The starting design was a nanobody of 113 residues, modelled against a DUF2147 domain-containing protein from Rhodomicrobium. Nothing here was measured in a laboratory: the complexes are computed, and each effect was called from how a structure prediction model scored the interface. Residues are numbered sequentially along each chain as shown.

Target sequence: MKVFHLAAVAGLLIAGPAFAQPKSAAPKPAPAAPAAPAVPSVLGEWLVEDGTAQVRVVSCADGVWGIISWTKGEPGVDSKNPDPAKQTRSVLGMPILLGMKPSADKPGRFDGEVYNAEEGDNYISHISLSSPDVLRIEGCVLGGWICGGQDWTRVNTPPQKGALTDQAVCSELPR

Starting nanobody: QVQLQESGGGLVQPGGSLRLSCAASGTLLSLSLMGWYRQAPGKERELVASINRDGRTYYAESVEGRFTISRDNVKNTLYLQMNSLKPEDTAMYYCRDTIFGSWGQGTQVTVSS

Modelled complex:
Amino acid sequence: MKVFHLAAVAGLLIAGPAFAQPKSAAPKPAPAAPAAPAVPSVLGEWLVEDGTAQVRVVSCADGVWGIISWTKGEPGVDSKNPDPAKQTRSVLGMPILLGMKPSADKPGRFDGEVYNAEEGDNYISHISLSSPDVLRIEGCVLGGWICGGQDWTRVNTPPQKGALTDQAVCSELPR
Amino acid sequence: QVQLQESGGGLVQPGGSLRLSCAASGTLLSLSLMGWYRQAPGKERELVASINRDGRTYYAESVEGRFTISRDNVKNTLYLQMNSLKPEDTAMYYCRDTIFGSWGQGTQVTVSS
């Protein structure tokens, strides 16, 4: 095995004492903390404005996504989707906030698309906090020139036993 | 879930007027971007007019100056006043929340020469 060049940093190898740590002093992974964020964020569980569904907002490697996590009644299927392969998927677990990215010029805002399953249509979309517990979601037409929106309310219920982690949601997210 | 019912369509001569109504149930119209769309035979649906929560309006160029969108928040009703109607305005007209709504059955407007 080739070691680093000795020019890497004059003091590099002197790390031997710090590295001779006992097995019991092995670096510990950070504790898994299902705790609420220290600063209010767009992530988490949200009740839509008319109370008929909840949306779980998660951060994935390819953006911020929102999935339907609960429906007031039977969820039904995504029958209006323009992709026939998606027309039989359950509304439960379906993404509706799609690949949201931090806005280039509006701090705290995320930009992407929102999916309207009643129509099978996507719209240019923006999300941001209007307060710690209120998410403003906007959808737009005419290339983003005309927008309308809703206010979604944070759901502060602790995660249920067996609920997927955000990472697991991102891995299984149907894109 | 918002349910919307379009009404007020009919047969009218060129130059005539109609007023379309869109009665909403379950949701206040002032909370969203509301719009009127139309679809003529063989054409795509097009946004004709919209009004946002603040009362700001948009009109397609083909109807500007002839059509007026308005709402009555007490009656929870959206209107489209259509004046100086032309045969080209013949279409099925729909109202909806522009982003979060679904398509209703619409109301037929026929302008016959």

In its modelled pose, the nanobody leaned mostly on its third loop, CDR3. There, I99 lay against the target's Y123, G139 and C140, while its backbone hydrogen-bonded to the target's N116. F100 covered I137, G149 and Q150 of the target, G101 made another backbone hydrogen bond to N116, R96 hydrogen-bonded to Y123, and T98 rested on V141. At the edge, S102 met the target's E118, and W103, just past the loop, met E119. The other two loops added a greasy patch: L33 in CDR1 sat on the target's I146, C147 and G148, and Y58 in CDR2 on L142, W145 and I146. One feature looked awkward: R53 in CDR2 lay close to the target's R136, which carries the same charge. This design was the first baseline.

The first variant carried F100I, in the middle of CDR3. It ranked far worse, and the baseline stood. F100 had covered the target's I137, G149 and Q150; with isoleucine the model no longer settled on a reliable interface, so there are no new contacts to compare. Isoleucine is also greasy, so the likely loss is the broad, flat aromatic ring.

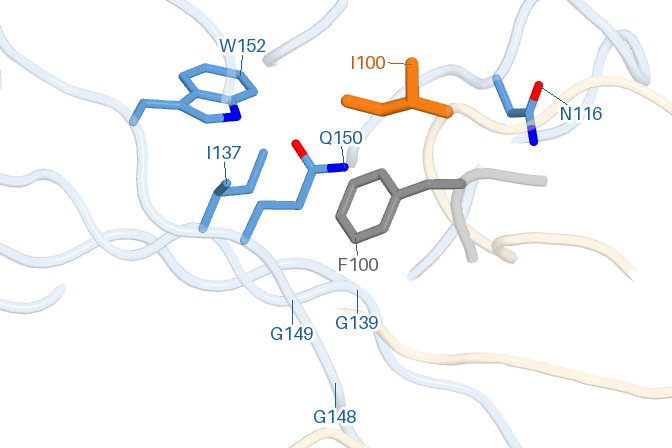
Close-up of F100I, with the old side chain in gray, the new one in orange and target residues, including I137, G149 and Q150, in blue. Dashes in these pictures mark polar contacts in a single prediction; the description keeps to bonds found in a majority of the models.

Next came L33A, in CDR1. The calculation strongly disfavored it, leaving the baseline unchanged. L33 had filled space against the target's I146, C147 and G148, and the variant's placement could not be trusted. Alanine is nonpolar but much smaller, so lost greasy contact is the probable cause.

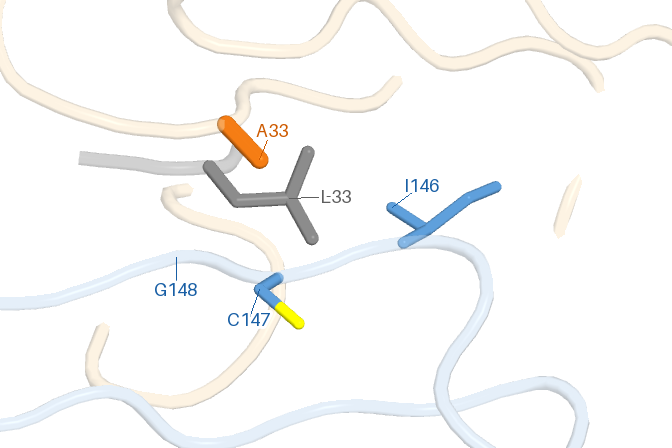
Close-up of L33A beside target residues I146, C147 and G148.

The third variant tested I99D, in CDR3. This change was predicted to be severely damaging and was not kept. I99 had nestled against the target's Y123, G139 and C140, and with aspartate the predicted interface lost its certainty. A charged side chain probably suits this largely nonpolar contact poorly.

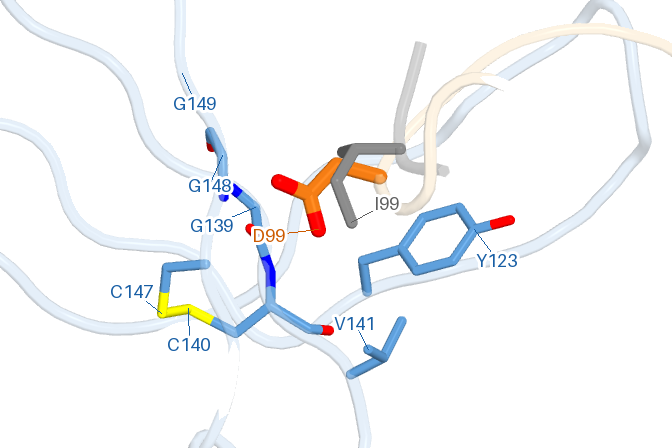
Close-up of I99D, laid onto the earlier design's pose, near target residues Y123, G139 and C140.

Two neighboring CDR3 changes, I99S and F100Y, were then made together. The pair came out far behind in the prediction, and the baseline remained. Both side chains had been in contact with the target, I99 on Y123, G139 and C140, F100 on I137, G149 and Q150, but no dependable arrangement replaced them. Serine is smaller and more polar than isoleucine, which may have hurt, though the test cannot divide the blame between the two changes.

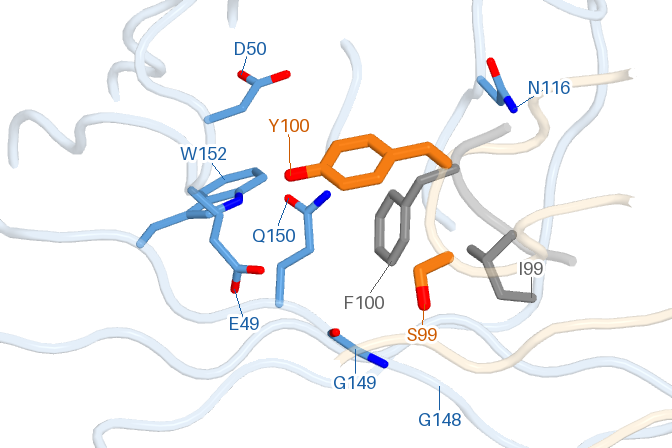
Close-up of I99S and F100Y, laid onto the earlier design's pose, near target residues N116, G149 and Q150.

R96E reversed a charge at the start of CDR3. The variant ranked far worse and was set aside. R96 had hydrogen-bonded to the target's Y123, and the model gave no trustworthy contact for the glutamate. With the target's acidic E118 and E119 also at this edge of the interface, a negative charge was plausibly unwelcome.

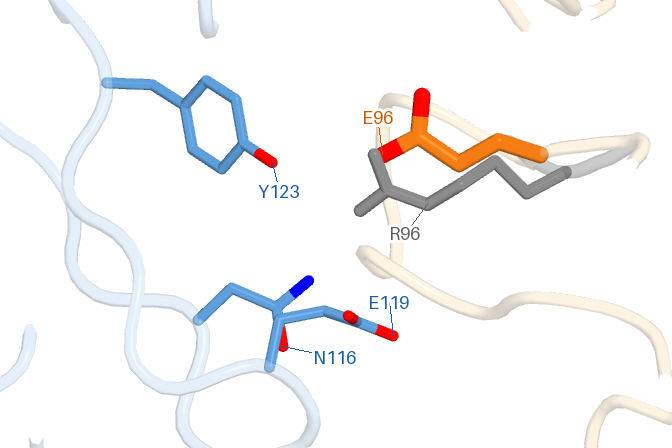
Close-up of R96E, laid onto the earlier design's pose, near target residues E119 and Y123.

S50K placed a long, charged side chain in CDR2. A large predicted loss followed, so S50 stayed. That serine had only grazed the target's I146, yet the lysine variant had no reliably predicted interface. A positive charge beside a greasy isoleucine is a reasonable suspect.

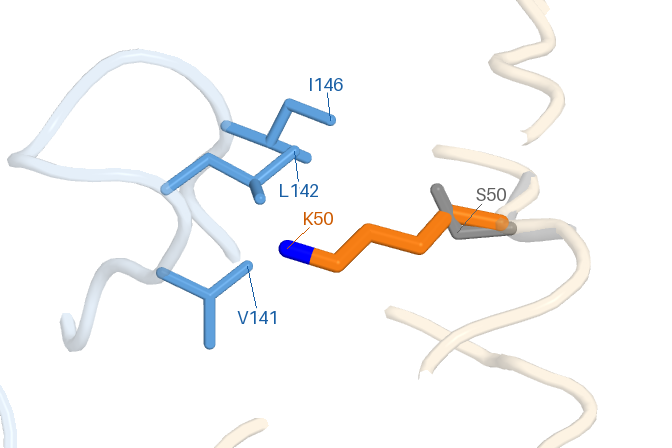
Close-up of S50K, laid onto the earlier design's pose, near target residues V141, L142 and I146.

The next variant joined R96Y and T98Y, both in CDR3. Together they were heavily disfavored by the calculation, and neither was adopted. R96 had hydrogen-bonded to the target's Y123 and T98 had rested on V141; neither tyrosine received a believable position. Added bulk at T98 may have mattered, but the changes were not tested apart.

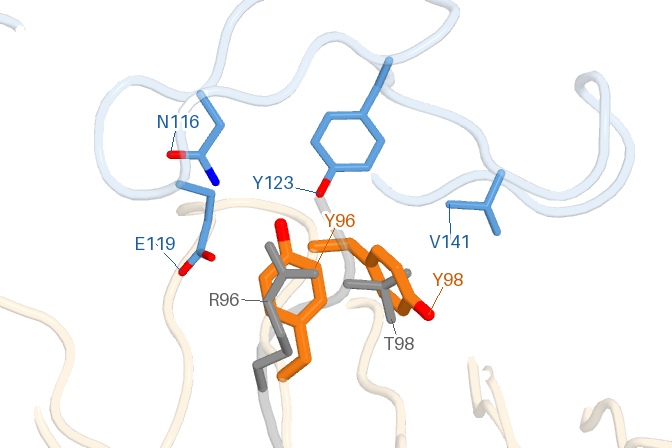
Close-up of R96Y and T98Y, laid onto the earlier design's pose, near target residues Y123 and V141.

I99Y put a large aromatic residue where the isoleucine had been. It fell far behind the baseline in the prediction, which therefore did not change. The old side chain had fitted against the target's Y123, G139 and C140, and the model was unsure how the new one would sit. Tyrosine is considerably larger, so crowding is a likely explanation.

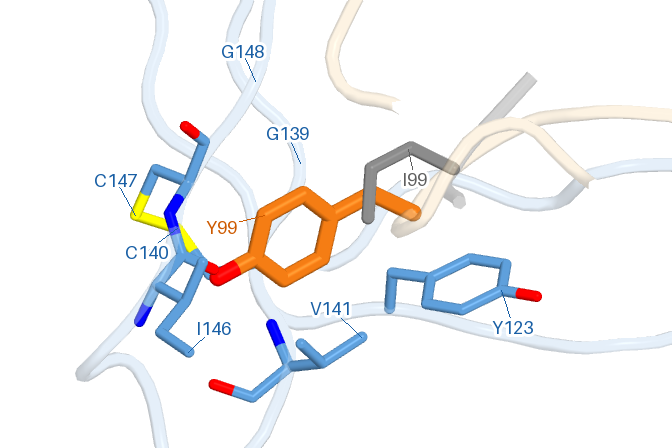
Close-up of I99Y, laid onto the earlier design's pose, near target residues Y123, G139 and C140.

Another double variant combined L31R in CDR1 with T57I in CDR2. It ranked far better, and both changes entered the baseline. L31 had only brushed the target's G149, whereas R31 formed salt bridges with E49 and D151 and backbone hydrogen bonds to R136 and G149. I57 merely skimmed the target's W145, where T57 had made no steady contact. Elsewhere in CDR2, N52 gained contact with I146 and a hydrogen bond to the backbone of C147, and R56 also reached I146. The new opposite-charge pairs make R31 a plausible main contributor, but no variant separated it from I57.

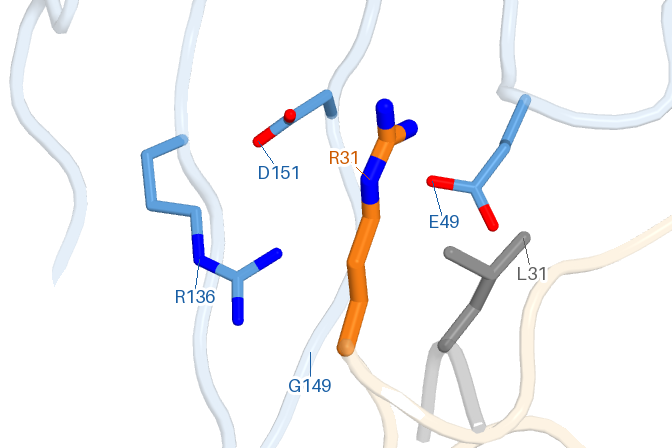
Close-up of L31R near target residues E49, R136, G149 and D151.

With R31 in place, S32R offered a second arginine beside it. The calculation saw practically no difference, and S32 was retained. The serine had lightly touched the target's G148 and G149; R32 formed a salt bridge with E49, but R31 lost its own bridge to that residue. The two arginines seem to have traded one acidic partner, which would explain the lack of gain.

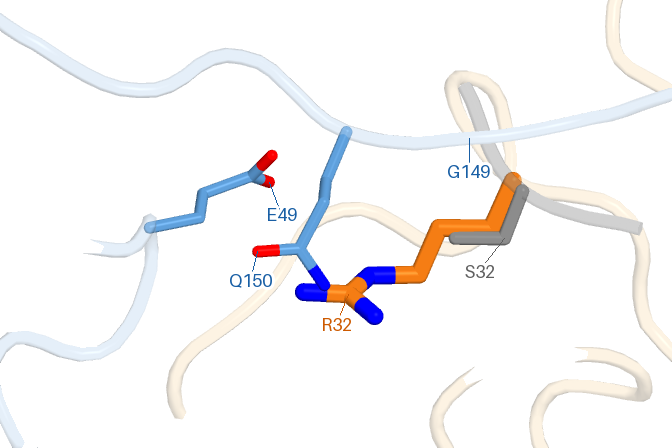
Close-up of S32R near target residues E49 and G149.

R53W in CDR2 and I99F in CDR3 were tried together. The pair ranked far worse, so both original residues stayed. In the current baseline, R53 was still near the target's like-charged R136 but also had a salt bridge with E138, while I99 kept its contacts with Y123, G139 and C140. The variant's interface was too uncertain to read. Both replacements are bulky aromatics, and the result does not show which did the harm.

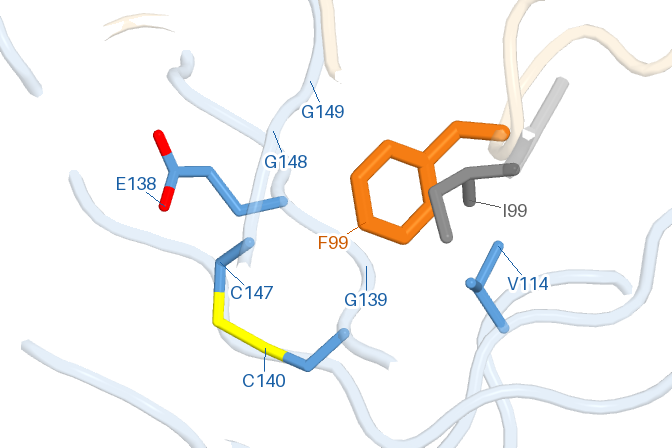
Close-up of I99F from the R53W and I99F pair, laid onto the earlier design's pose, near target residues G139 and C140.

G101N added a side chain to a CDR3 glycine. It was predicted to be highly damaging and was dropped. The backbone of G101 had hydrogen-bonded to the target's N116, and no secure pose emerged for the asparagine. Glycine has no side chain, so the extra bulk may have disturbed this close approach.

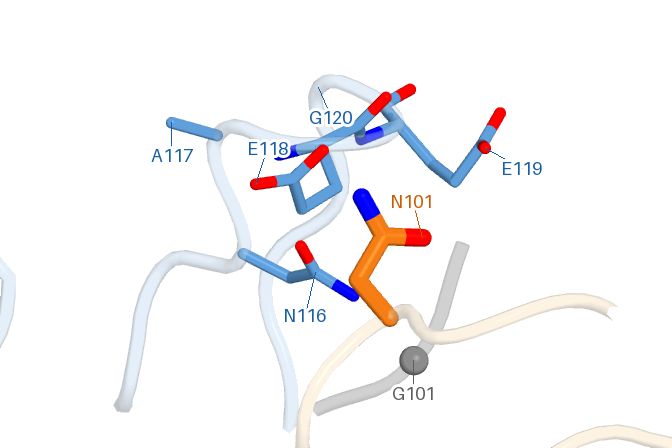
Close-up of G101N, laid onto the earlier design's pose, near target residues N116, E118 and E119.

I99N swapped the isoleucine for a polar side chain of fairly similar size. The result was a large predicted loss, and I99 was kept. Its contacts with the target's Y123, G139 and C140 had no reliable successor. Since size changed little, polarity is the likelier problem.

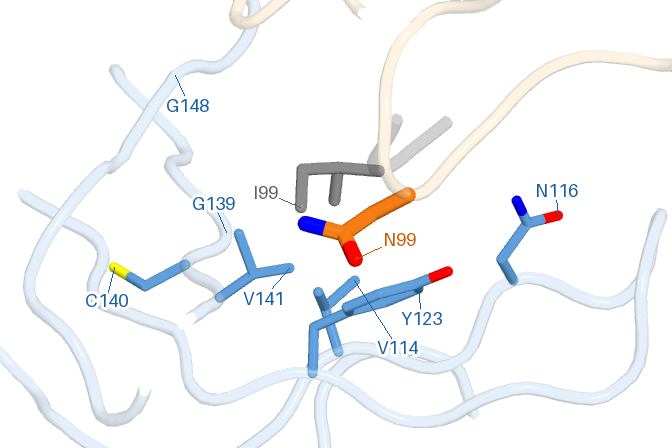
Close-up of I99N, laid onto the earlier design's pose, near target residues N116, Y123, G139 and C140.

L28I in CDR1 and S50Q in CDR2 formed the next pair. They were predicted to be tolerated, ranking about level with the baseline, and were not carried forward. I28 grazed the target's E49 just as L28 had, and Q50 lightly touched V141 as well as I146. L33 lost its contact with G148. These were small shifts at lightly used positions, consistent with little net effect.

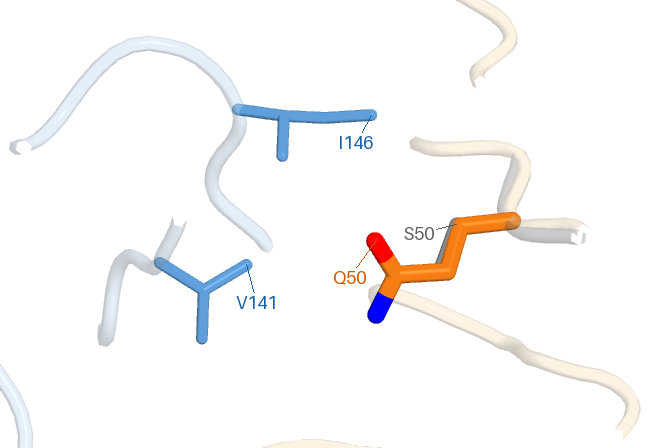
Close-up of S50Q near target residues V141 and I146.

R96L and I99F then changed CDR3 at two points. This variant came out far behind in the prediction and left the baseline as it was. By now R96 made only slight contact with the target's N116, E119 and Y123, while I99 still sat on Y123, G139 and C140. Neither new side chain was placed with confidence. The larger phenylalanine may have crowded its site, but the share owed to R96L is unknown.

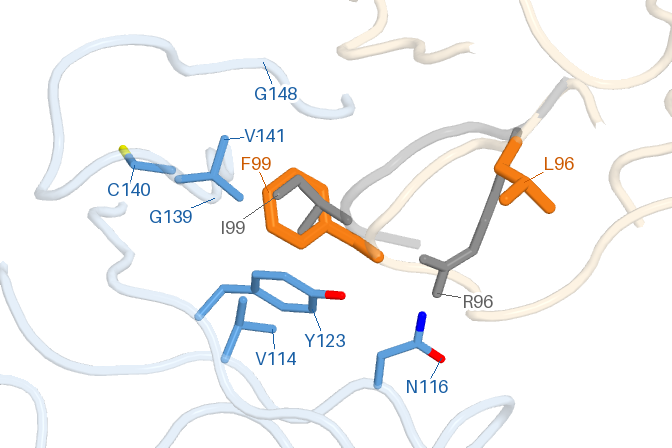
Close-up of R96L and I99F, laid onto the earlier design's pose, near target residues Y123, G139 and C140.

R53S shortened a CDR2 side chain and removed its charge. The calculation favored this variant, a plain gain, and S53 joined R31 and I57 in the baseline. R53 had bridged to the target's E138 while crowding the like-charged R136; S53 only skimmed both. S102 also lost its contact with E118. Despite those lost contacts, relief from the repulsion with R136 may account for the gain.

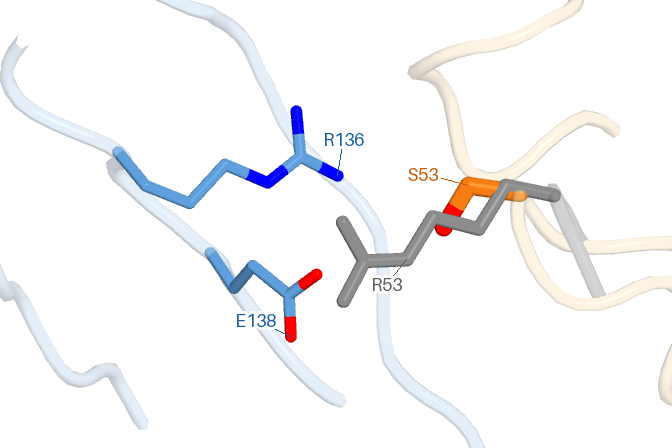
Close-up of R53S near target residues R136 and E138.

S32I placed a greasy side chain beside R31. It ranked worse, though not drastically, and S32 remained. I32 only touched the target's G149. R96 gained a salt bridge with E119 and S102 regained contact with E118, but R31 lost its backbone pairing with G149 and its packing against D151, and W103 lost a backbone hydrogen bond to E119. The weakened R31 contacts offer a possible reason.

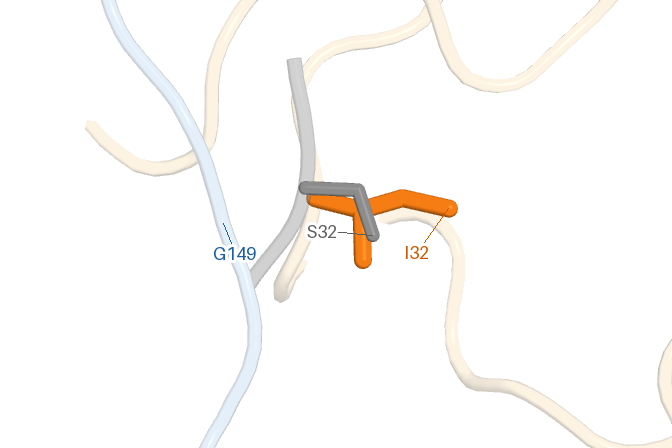
Close-up of S32I near target residue G149.

The best design overall therefore carried L31R, T57I and R53S, and was predicted to be far better than the starting nanobody.

Final nanobody: QVQLQESGGGLVQPGGSLRLSCAASGTLLSRSLMGWYRQAPGKERELVASINSDGRIYYAESVEGRFTISRDNVKNTLYLQMNSLKPEDTAMYYCRDTIFGSWGQGTQVTVSS

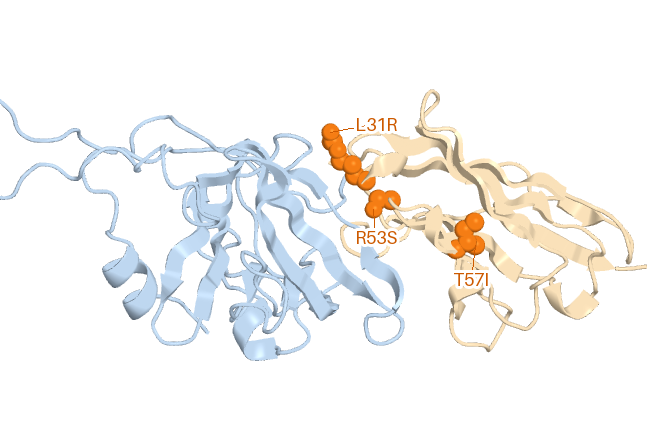
The whole final complex, with the target in pale blue, the nanobody in pale orange and the side chains that differ from the start as orange spheres.

What this target wants, as far as the predictions show, is a greasy, closely fitted CDR3 flanked by well-placed charge. Position 99 is the clearest case. The predictions favor isoleucine against the target's Y123, G139 and C140: aspartate, asparagine and tyrosine each failed alone, and serine and phenylalanine failed in pairs. Polar side chains and larger aromatic ones are both best avoided there. Position 100 favors phenylalanine over isoleucine against I137, G149 and Q150, while tyrosine was never tested alone. Glycine is favored at 101, where the backbone meets N116, and asparagine should be avoided.

At position 96, arginine is preferred to glutamate near Y123 and E119; tyrosine and leucine appeared only in losing pairs, so their own effects remain open, as does that of tyrosine at 98. In CDR1, position 33 needs more greasy bulk than alanine provides, to cover I146, C147 and G148.

For charge, the predictions favor arginine at 31, facing the target's acidic E49 and D151, although its benefit was only seen together with I57. Position 32 is best left as serine: arginine there brought nothing extra, and isoleucine was worse. At 53, near R136, a small neutral serine is favored over arginine, while tryptophan was tried only alongside another change. At 50, next to I146, lysine should be avoided, whereas neutral glutamine was tolerated alongside L28I. The broader lesson is to place positive charge where the target is acidic, and keep it away from R136 and the greasy surface around I146.